# Shaping a minibinder for a WD40 repeat protein

The starting design is a 94-residue minibinder that lays one strand along an edge of its target, a WD40 repeat domain-containing protein from Actinomycetes.

Target sequence: MNGRTMVVAVGADNALHRWDLTTQEPIGAPMTGHTDRIQTLGTATVAGRAIAVTGSDDATTRVWDLASGHQIGDPITGHHLQMVTETAGTPVAVTASEDGIRVWDLTLATR

Starting binder: HFVFPDPEVRETLRRYKEEKEKLEEKAERKAKEEGVDARMVGIKFKGGKDFVVFETRDDIYRVEVDDELREEFEKVKKLKRKLKSKGVAIIDLP

Structure prediction before any mutation:
């Protein structure tokens, strides 16, 4: 049985922090990688898998597996996260770069 | 030594849990009156519409918020938005 609620928060330490809302205990270690302020945090569930997407002043966008706390793939350099949303039922991340707006299919990014 | 977020965020999380439980009780009672044995697992707002998300043994589905749930729903929604404005997201895991 899994009626758990996870809290995900951006820390002043440029990391994501996870807690169990009921127990108020930390879940794992801080999720590190960003080297400057995290400005944007979005979340989605992809095929039962909870993920976070972060955009930072370090000019990267990163994708995280919230169960393991690990980053998924390499940082997306030169992209500033605008939002995480759905289009036609598909979870997507929307980023801005020098080349304009890019839409990322999160079902592909999390394989 | 890491400390959980500032006192205002901690209090907002406490209130979110409290108000969500009240909404859960009311929503689940309403579902049972309609013959559905379901547990509320979260809320969602999309496309200008507000939803309560239910789980049964076999399915996860959402129901648009009606007048009976509106007051309790608005309290939960307001708290969730306040948390988001402070860089805090809520994830309801099945």
């Amino acid at each position: 049985m899994n009626g758990r609620t996870m809290v995900v928060a951006v820390g002043a330490d440029n990391a994501l922090h996870r807690w169990d809302l009921t127990t108020q205990e930390p879940i794992g270690a801080p999720m590190t990688g960003h080297t400057d302020r995290i400005q944007t945090l979005g979340t989605a569930t992809v095929a039962g898998r909870a993920i976070a997407v972060t955009g930072s002043d370090d000019a990267t966008t990163r994708v995280w597996d919230l169960a393991s706390g690990h980053q998924i793939g390499d940082p997306i350099t030169g992209h500033h996260l605008q939002m995480v949303t759905e289009t036609a039922g598909t979870p997507v991340a929307v980023t801005a770069s020098e080349d304009g707006i890019r839409v990322w299919d999160l079902t592909l990014a999390t394989r | 030594h890491f400390v959980f977020p500032d006192p205002e965020v901690r209090e907002t999380l406490r209130r979110y849990k409290e108000e969500k439980e009240k909404l859960e009780e009311k929503a689940e009672r309403k579902a049972k009156e309609e013959g559905v044995d379901a547990r509320m697992v979260g809320i969602k707002f999309k496309g200008g519409k507000d939803f309560v998300v239910f789980e049964t043994r076999d399915d996860i589905y959402r129901v648009e918020v009606d007048d009976e749930l509106r007051e309790e729903f608005e309290k939960v929604k307001k708290l969730k938005r306040k948390l988001k404005s402070k860089g805090v997201a809520i994830i309801d895991l099945p």

The binder's strand 4 pairs with the backbone of target R4, M6 and V8. Its N-terminal loop gathers around target W19, its first helix rests on target L21, and its K44 and K46 form salt bridges with target E86. All structures and outcomes here are computed predictions, untested by experiment.

Each step alters the running best, and substituted positions always belong to the binder.

## The N-terminal loop and its neighbors

Step 1 makes F to L at position 2 and L to K at position 13. Loop residue F2 lies against target H17 and W19, and helix residue L13 against target V7 and L21. How does this pair rate for binding?

Result: Very harmful, the prediction says. No reliable bound arrangement emerges. A charge facing two greasy side chains is a plausible cause, though neither substitution is tested alone.

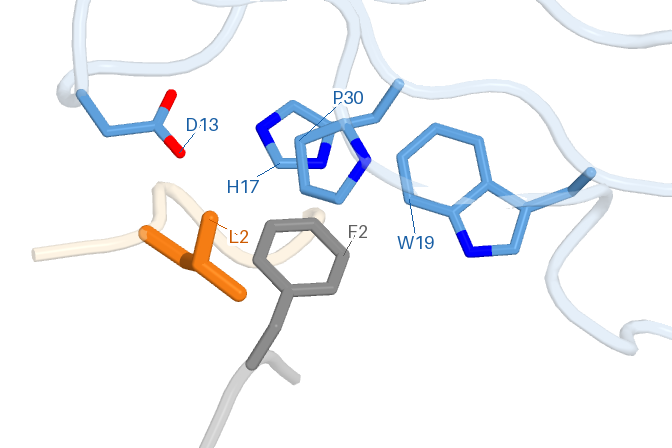
F to L at position 2, overlaid on the earlier pose near target H17 and W19, with the old side chain gray, the new one orange and target residues blue. In every panel, a dashed line is a polar contact in that particular model; the text counts only contacts that most of the models share.

Step 2 makes L to P at position 13, A to L at position 89 and L to Q at position 93. L13 covers target V7 and L21, while A89 and L93 pair with the backbone of target V8 and R4, L93 also touching R4 and M6. Does this tend to improve or spoil binding?

Result: It is predicted to spoil it badly. The model cannot place the binder with confidence. Proline disrupts helices, but either strand substitution could share the blame.

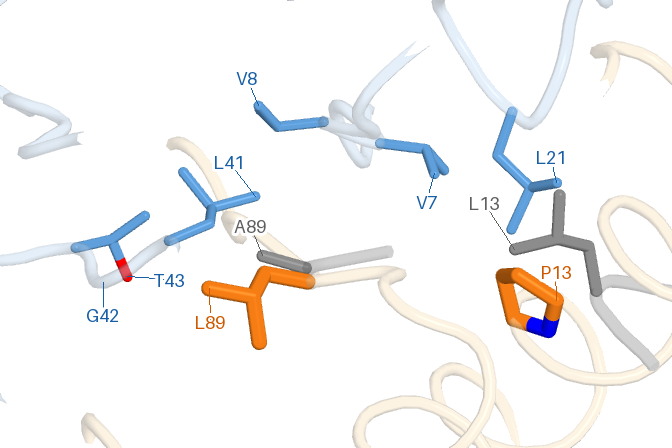
A to L at position 89 and L to P at position 13, near target V7, V8 and L21.

Step 3 makes F to V at position 2, removing the ring beside target H17 and W19. Would this variant bind better or worse than the running best?

Result: Neither; the prediction is about the same. Valine settles against target P26 instead, so the ring seems dispensable here.

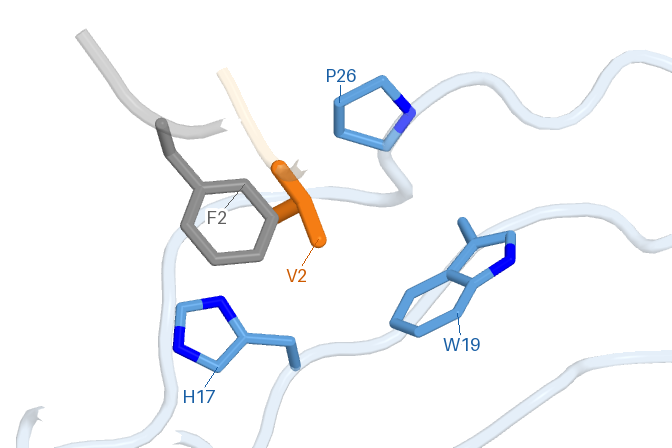
F to V at position 2, with target H17, W19 and P26.

Step 4 makes V to F at position 3, a loop residue with no lasting target contact. Would the complex be more or less stable?

Result: About equally stable in the model. The ring only grazes target W19, probably burying too little to matter.

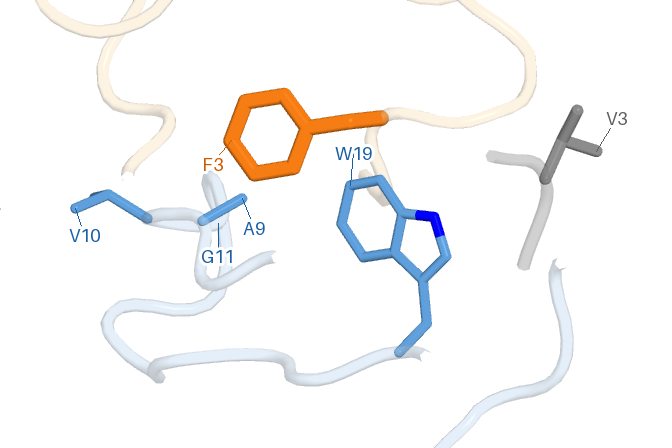
V to F at position 3 near target A9 and W19, with the old binder overlaid on the new pose.

## Both ends of the pairing strand

Step 5 makes V to T at position 88 and L to F at position 93. Loop residue V88 skims target V7 to A9, and L93 rests on target R4 and M6. Would the binder become a poorer one?

Result: No, it is predicted to be about as good. T88 meets target A9 and F93 adds target A50, while binder F2 leaves target H17. The changes may offset one another.

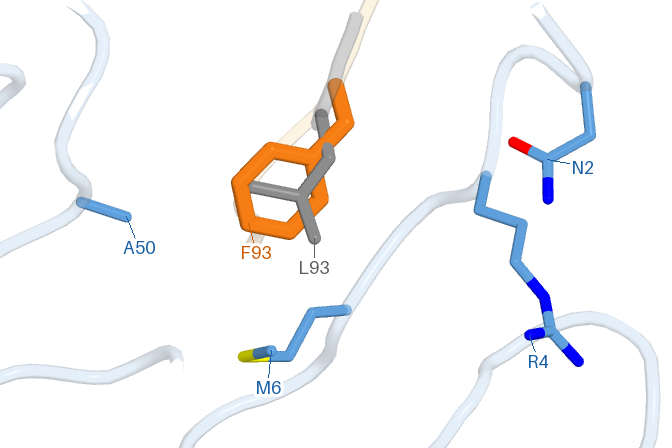
L to F at position 93, with target R4, M6 and A50.

Step 6 makes G to I at position 87, just before strand 4, where glycine hydrogen-bonds to the backbone of target V10. Does the variant show enhanced affinity?

Result: No, predicted affinity is comparable. Isoleucine nestles against target V10, Q39 and L41, and binder A89 also reaches L41. The backbone bond disappears, perhaps cancelling that gain.

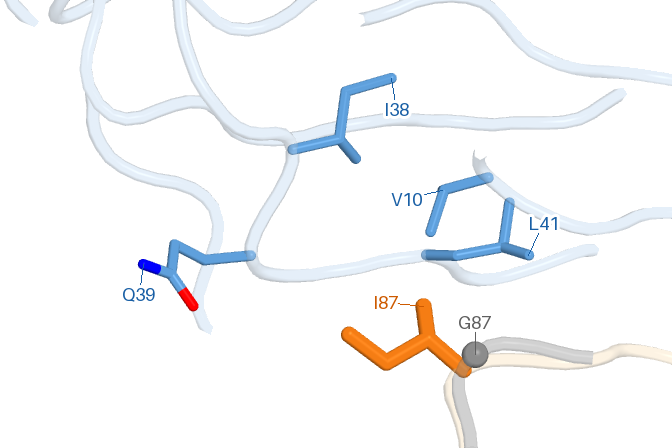
G to I at position 87, with target V10, Q39 and L41.

## Around target W19

Step 7 makes F to Y at position 2 and P to S at position 94. F2 touches target H17 and W19, while terminal P94 has no regular partner. How does this pair rate?

Result: Most likely neutral, by prediction. Neither new residue holds on to the target, again suggesting that the contacts of F2 are expendable at this stage.

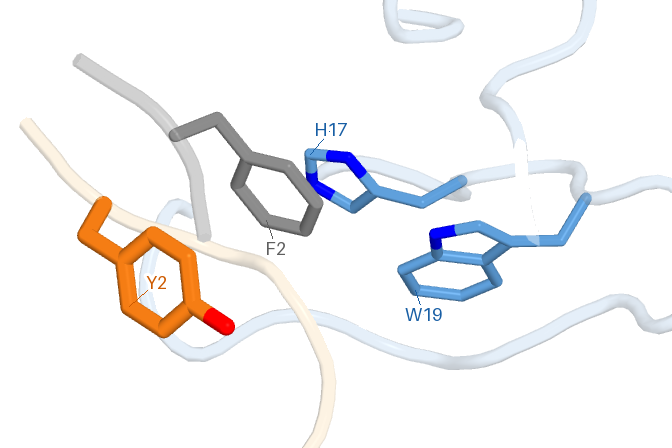
F to Y at position 2, with target H17 and W19.

Step 8 makes P to L at position 5, where the loop's proline leans on target W19. Does this tend to improve or spoil binding?

Result: It is predicted to improve it, and L5 joins the running best. Leucine also leans on W19, while binder F2 loses target H17 and binder G87 loses its bond to target V10. The contacts alone don't explain the gain, though a flexible hydrophobic side chain may fit the indole ring better.

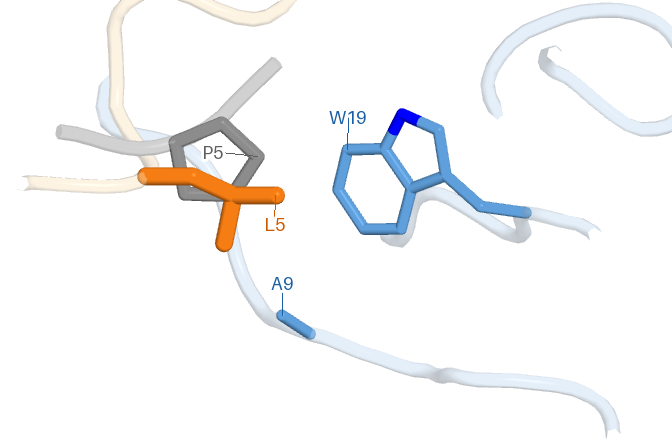
P to L at position 5, with target A9 and W19.

Step 9 makes F to Q at position 2 and L to E at position 5, both of which touch target W19. Would this bind better or worse than the running best?

Result: Worse, in the prediction. Q2 only brushes target A12 and E5 finds no steady partner. Other contacts come and go, but the likely cost is losing hydrophobic cover on W19.

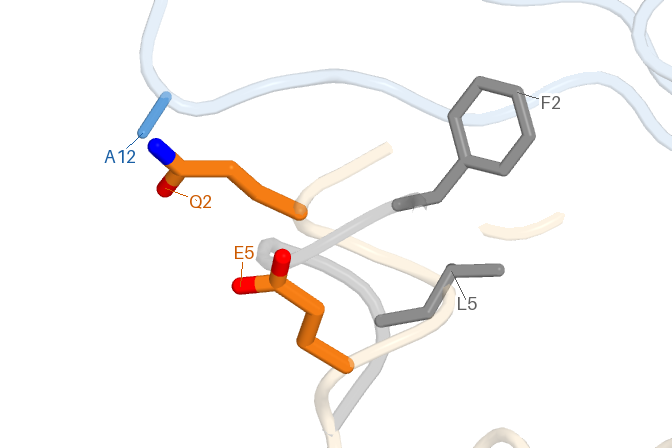
F to Q at position 2 and L to E at position 5 near target A12, with the old binder overlaid on the new pose.

## Along strand 4

Step 10 makes K to Y at position 20 and I to Q at position 91. Helix residue K20 grazes target N2 and T5, while I91 pairs with target M6 and sits against target T43 and L66. Would the complex be more or less stable?

Result: Less stable, as modelled. Y20 makes no lasting contact. Q91 keeps the pairing, hydrogen-bonds to target T43 and T45 and touches A50, but leaves L66. Polar bonds may be poor payment for hydrophobic packing, although Y20 could also contribute.

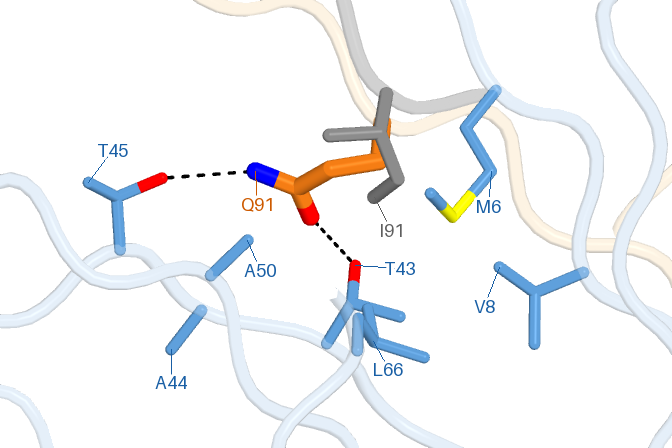
I to Q at position 91, with target T43, T45, A50 and L66.

Step 11 makes G to I at position 87 and I to L at position 90. G87 now only skims target V8 to V10 and L41, and I90 skims target T5 to V7. Would the binder become a poorer one?

Result: No, it is predicted to be a better one, and both substitutions stay. I87 contacts target Q39 and L41, and L90 contacts target T5. Binder A89 also reaches L41, and one salt bridge forms as another breaks. Unlike in step 6, G87 has no backbone bond to lose, which may help, but L90 could equally be responsible.

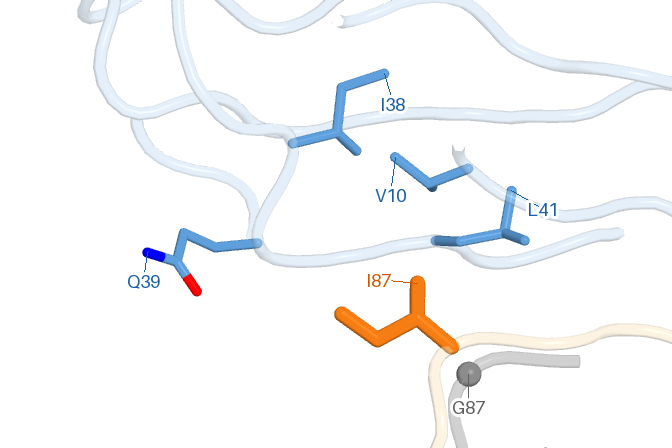
G to I at position 87, with target V10, Q39 and L41.

Step 12 makes E to D at position 21, K to A at position 84 and I to V at position 91. The first two are helix residues without steady target contact, while I91 sits against target T43 and L66. Is affinity enhanced?

Result: Yes, predicted affinity rises, and all three are carried forward. V91 keeps the same partners, and D21 and A84 gain none. Valine suits strands, but the contacts don't reveal the source of the gain.

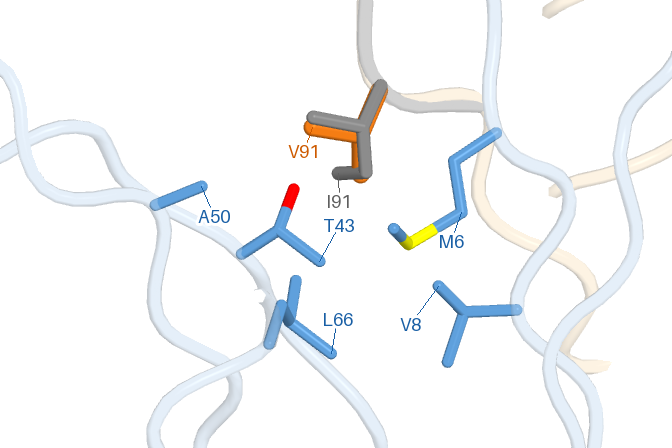
I to V at position 91, with target M6, T43 and L66.

## The two ends of the binder chain

Step 13 makes F to L at position 4, D to T at position 92 and L to F at position 93. F4 grazes target H17, D92 hydrogen-bonds to target T5, and L93 pairs with target G3 and R4 while touching M6. How does this set rate?

Result: Very harmful, by prediction. L4 reaches target V7, A9 and W19, T92 keeps its bond, and F93 adds target A50, L66 and A67. However, the pairing with G3 goes, as do the bonds from binder H1 and F2 to target E25 and Q24. The extra packing may pull both ends out of place.

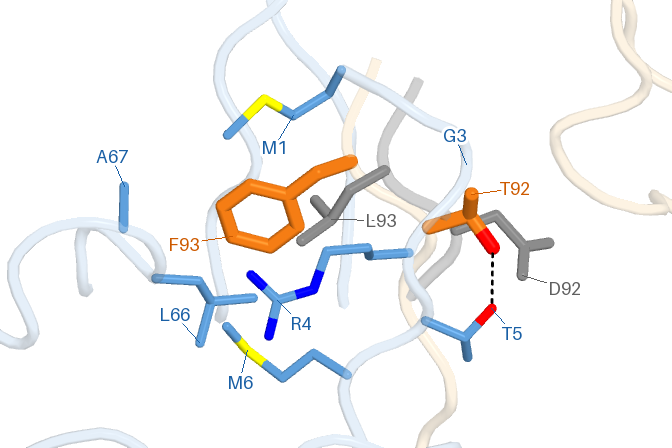
L to F at position 93 and D to T at position 92, with target G3, R4, T5 and L66.

Step 14 makes H to S at position 1 and P to V at position 94. H1 hydrogen-bonds to target Q24 and E25, and P94 brushes target N2 and G3. Does this tend to improve or spoil binding?

Result: It is predicted to improve it, so both are kept. S1 makes a backbone hydrogen bond to target W19, and V94 stays loose. Binder K20 gains a bond to target T5, while binder F2 loses its bond to Q24. The termini may let the binder settle differently, but the credit cannot be divided.

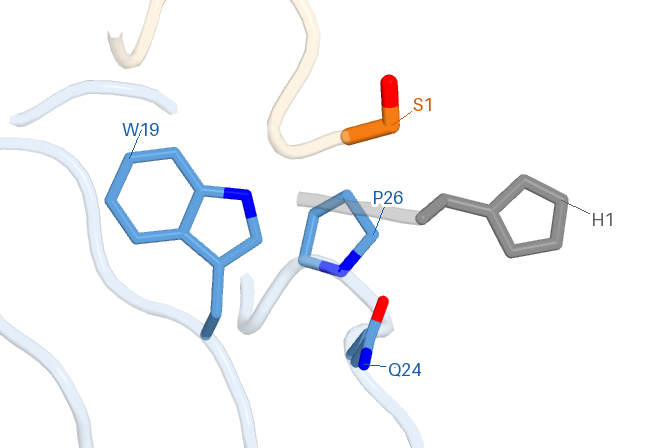
H to S at position 1 near target W19 and Q24, with the old binder overlaid on the new pose.

## The helix over target L21

Step 15 makes Y to R at position 16, K to Q at position 17 and E to L at position 55. Y16 and K17 cover target L21, K17 also touches target T22, and E55 on strand 2 grazes target N2. Would this bind better or worse?

Result: Far worse, the model predicts, with no dependable placement on the target. Disturbing both residues over L21 is a likely reason, though L55 may matter too.

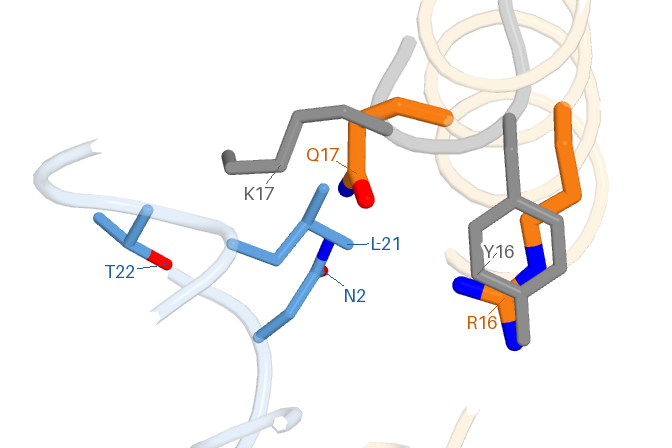
K to Q at position 17 and Y to R at position 16, with target L21 and T22.

Step 16 makes K to I at position 17, replacing the lysine that spans target L21 and T22. Would the complex be more or less stable?

Result: Less stable, in the prediction. Isoleucine keeps L21 but loses T22, and binder V91 slips off target L66, despite new contacts elsewhere. Lysine's reach may matter more than added hydrophobicity.

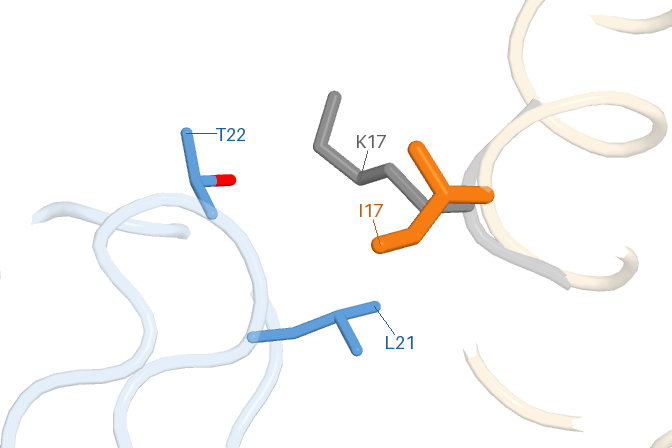
K to I at position 17, with target L21 and T22.

## The strands and the loop

Step 17 makes V to K at position 91, where valine sits against target T43 and L66. Would the binder become a poorer one?

Result: Yes, a much poorer one is predicted. Lysine keeps the pairing with target M6, bonds to target T45 and touches A50, but abandons T43 and L66. Partly burying a charge in this hydrophobic spot is probably costly.

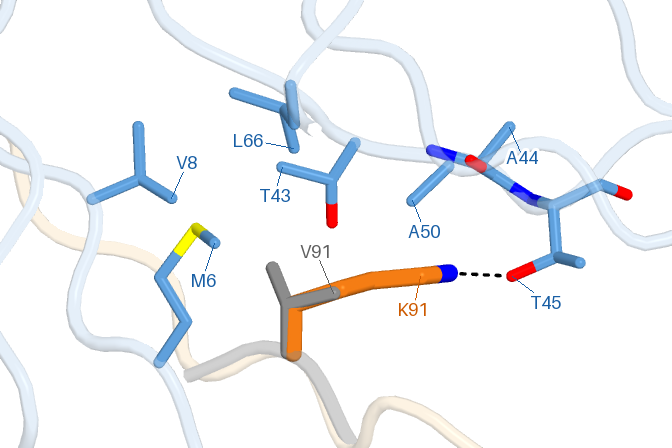
V to K at position 91, with target T43, T45, A50 and L66.

Step 18 makes F to N at position 2, F to M at position 4 and V to L at position 41. F2 touches target W19 and Q24, F4 touches target G11, H17 and W19, and V41 on strand 1 touches target G3. Is affinity enhanced?

Result: No, predicted affinity is diminished. N2 and L41 of the binder lose steady contact, M4 only skims W19, and binder K20 loses its bond to target T5. Uncovering W19 again looks costly, though no single substitution is isolated.

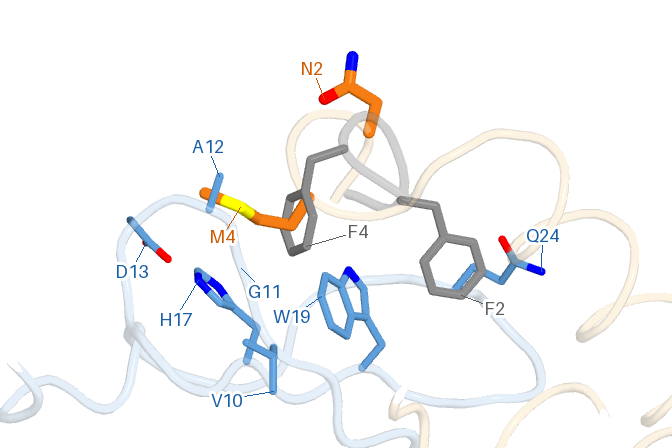
F to N at position 2 and F to M at position 4, with target G11, H17, W19 and Q24.

## What this target wants

The best design comes from step 14 and is predicted to bind far better than the start, with a confidently modelled interface. It carries S1, L5, D21, A84, I87, L90, V91 and V94.

Final binder: SFVFLDPEVRETLRRYKEEKDKLEEKAERKAKEEGVDARMVGIKFKGGKDFVVFETRDDIYRVEVDDELREEFEKVKKLKRKLASKIVALVDLV

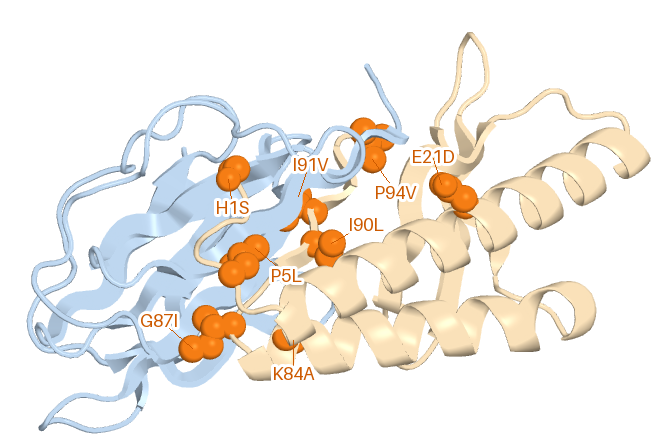
The final complex, with the target pale blue, the binder pale orange and side chains that differ from the start as orange spheres.

The predictions favor a binder strand paired through positions 89, 91 and 93 with target V8, M6 and R4. Position 91 does best with a branched hydrophobic side chain against target T43 and L66, and I87 with L90 adds packing along the same edge.

They also favor hydrophobic cover on target W19, with leucine at binder position 5 alongside F4 and a more tolerant position 2. On the helix, they favor keeping L13, Y16 and the long K17 over target L21.

The changes to avoid, on these predictions, are polar or charged residues at position 91, stripping several hydrophobic residues from around target W19, and isoleucine at position 17. Lysine and proline at position 13 are also suspect, though each appears only alongside other substitutions.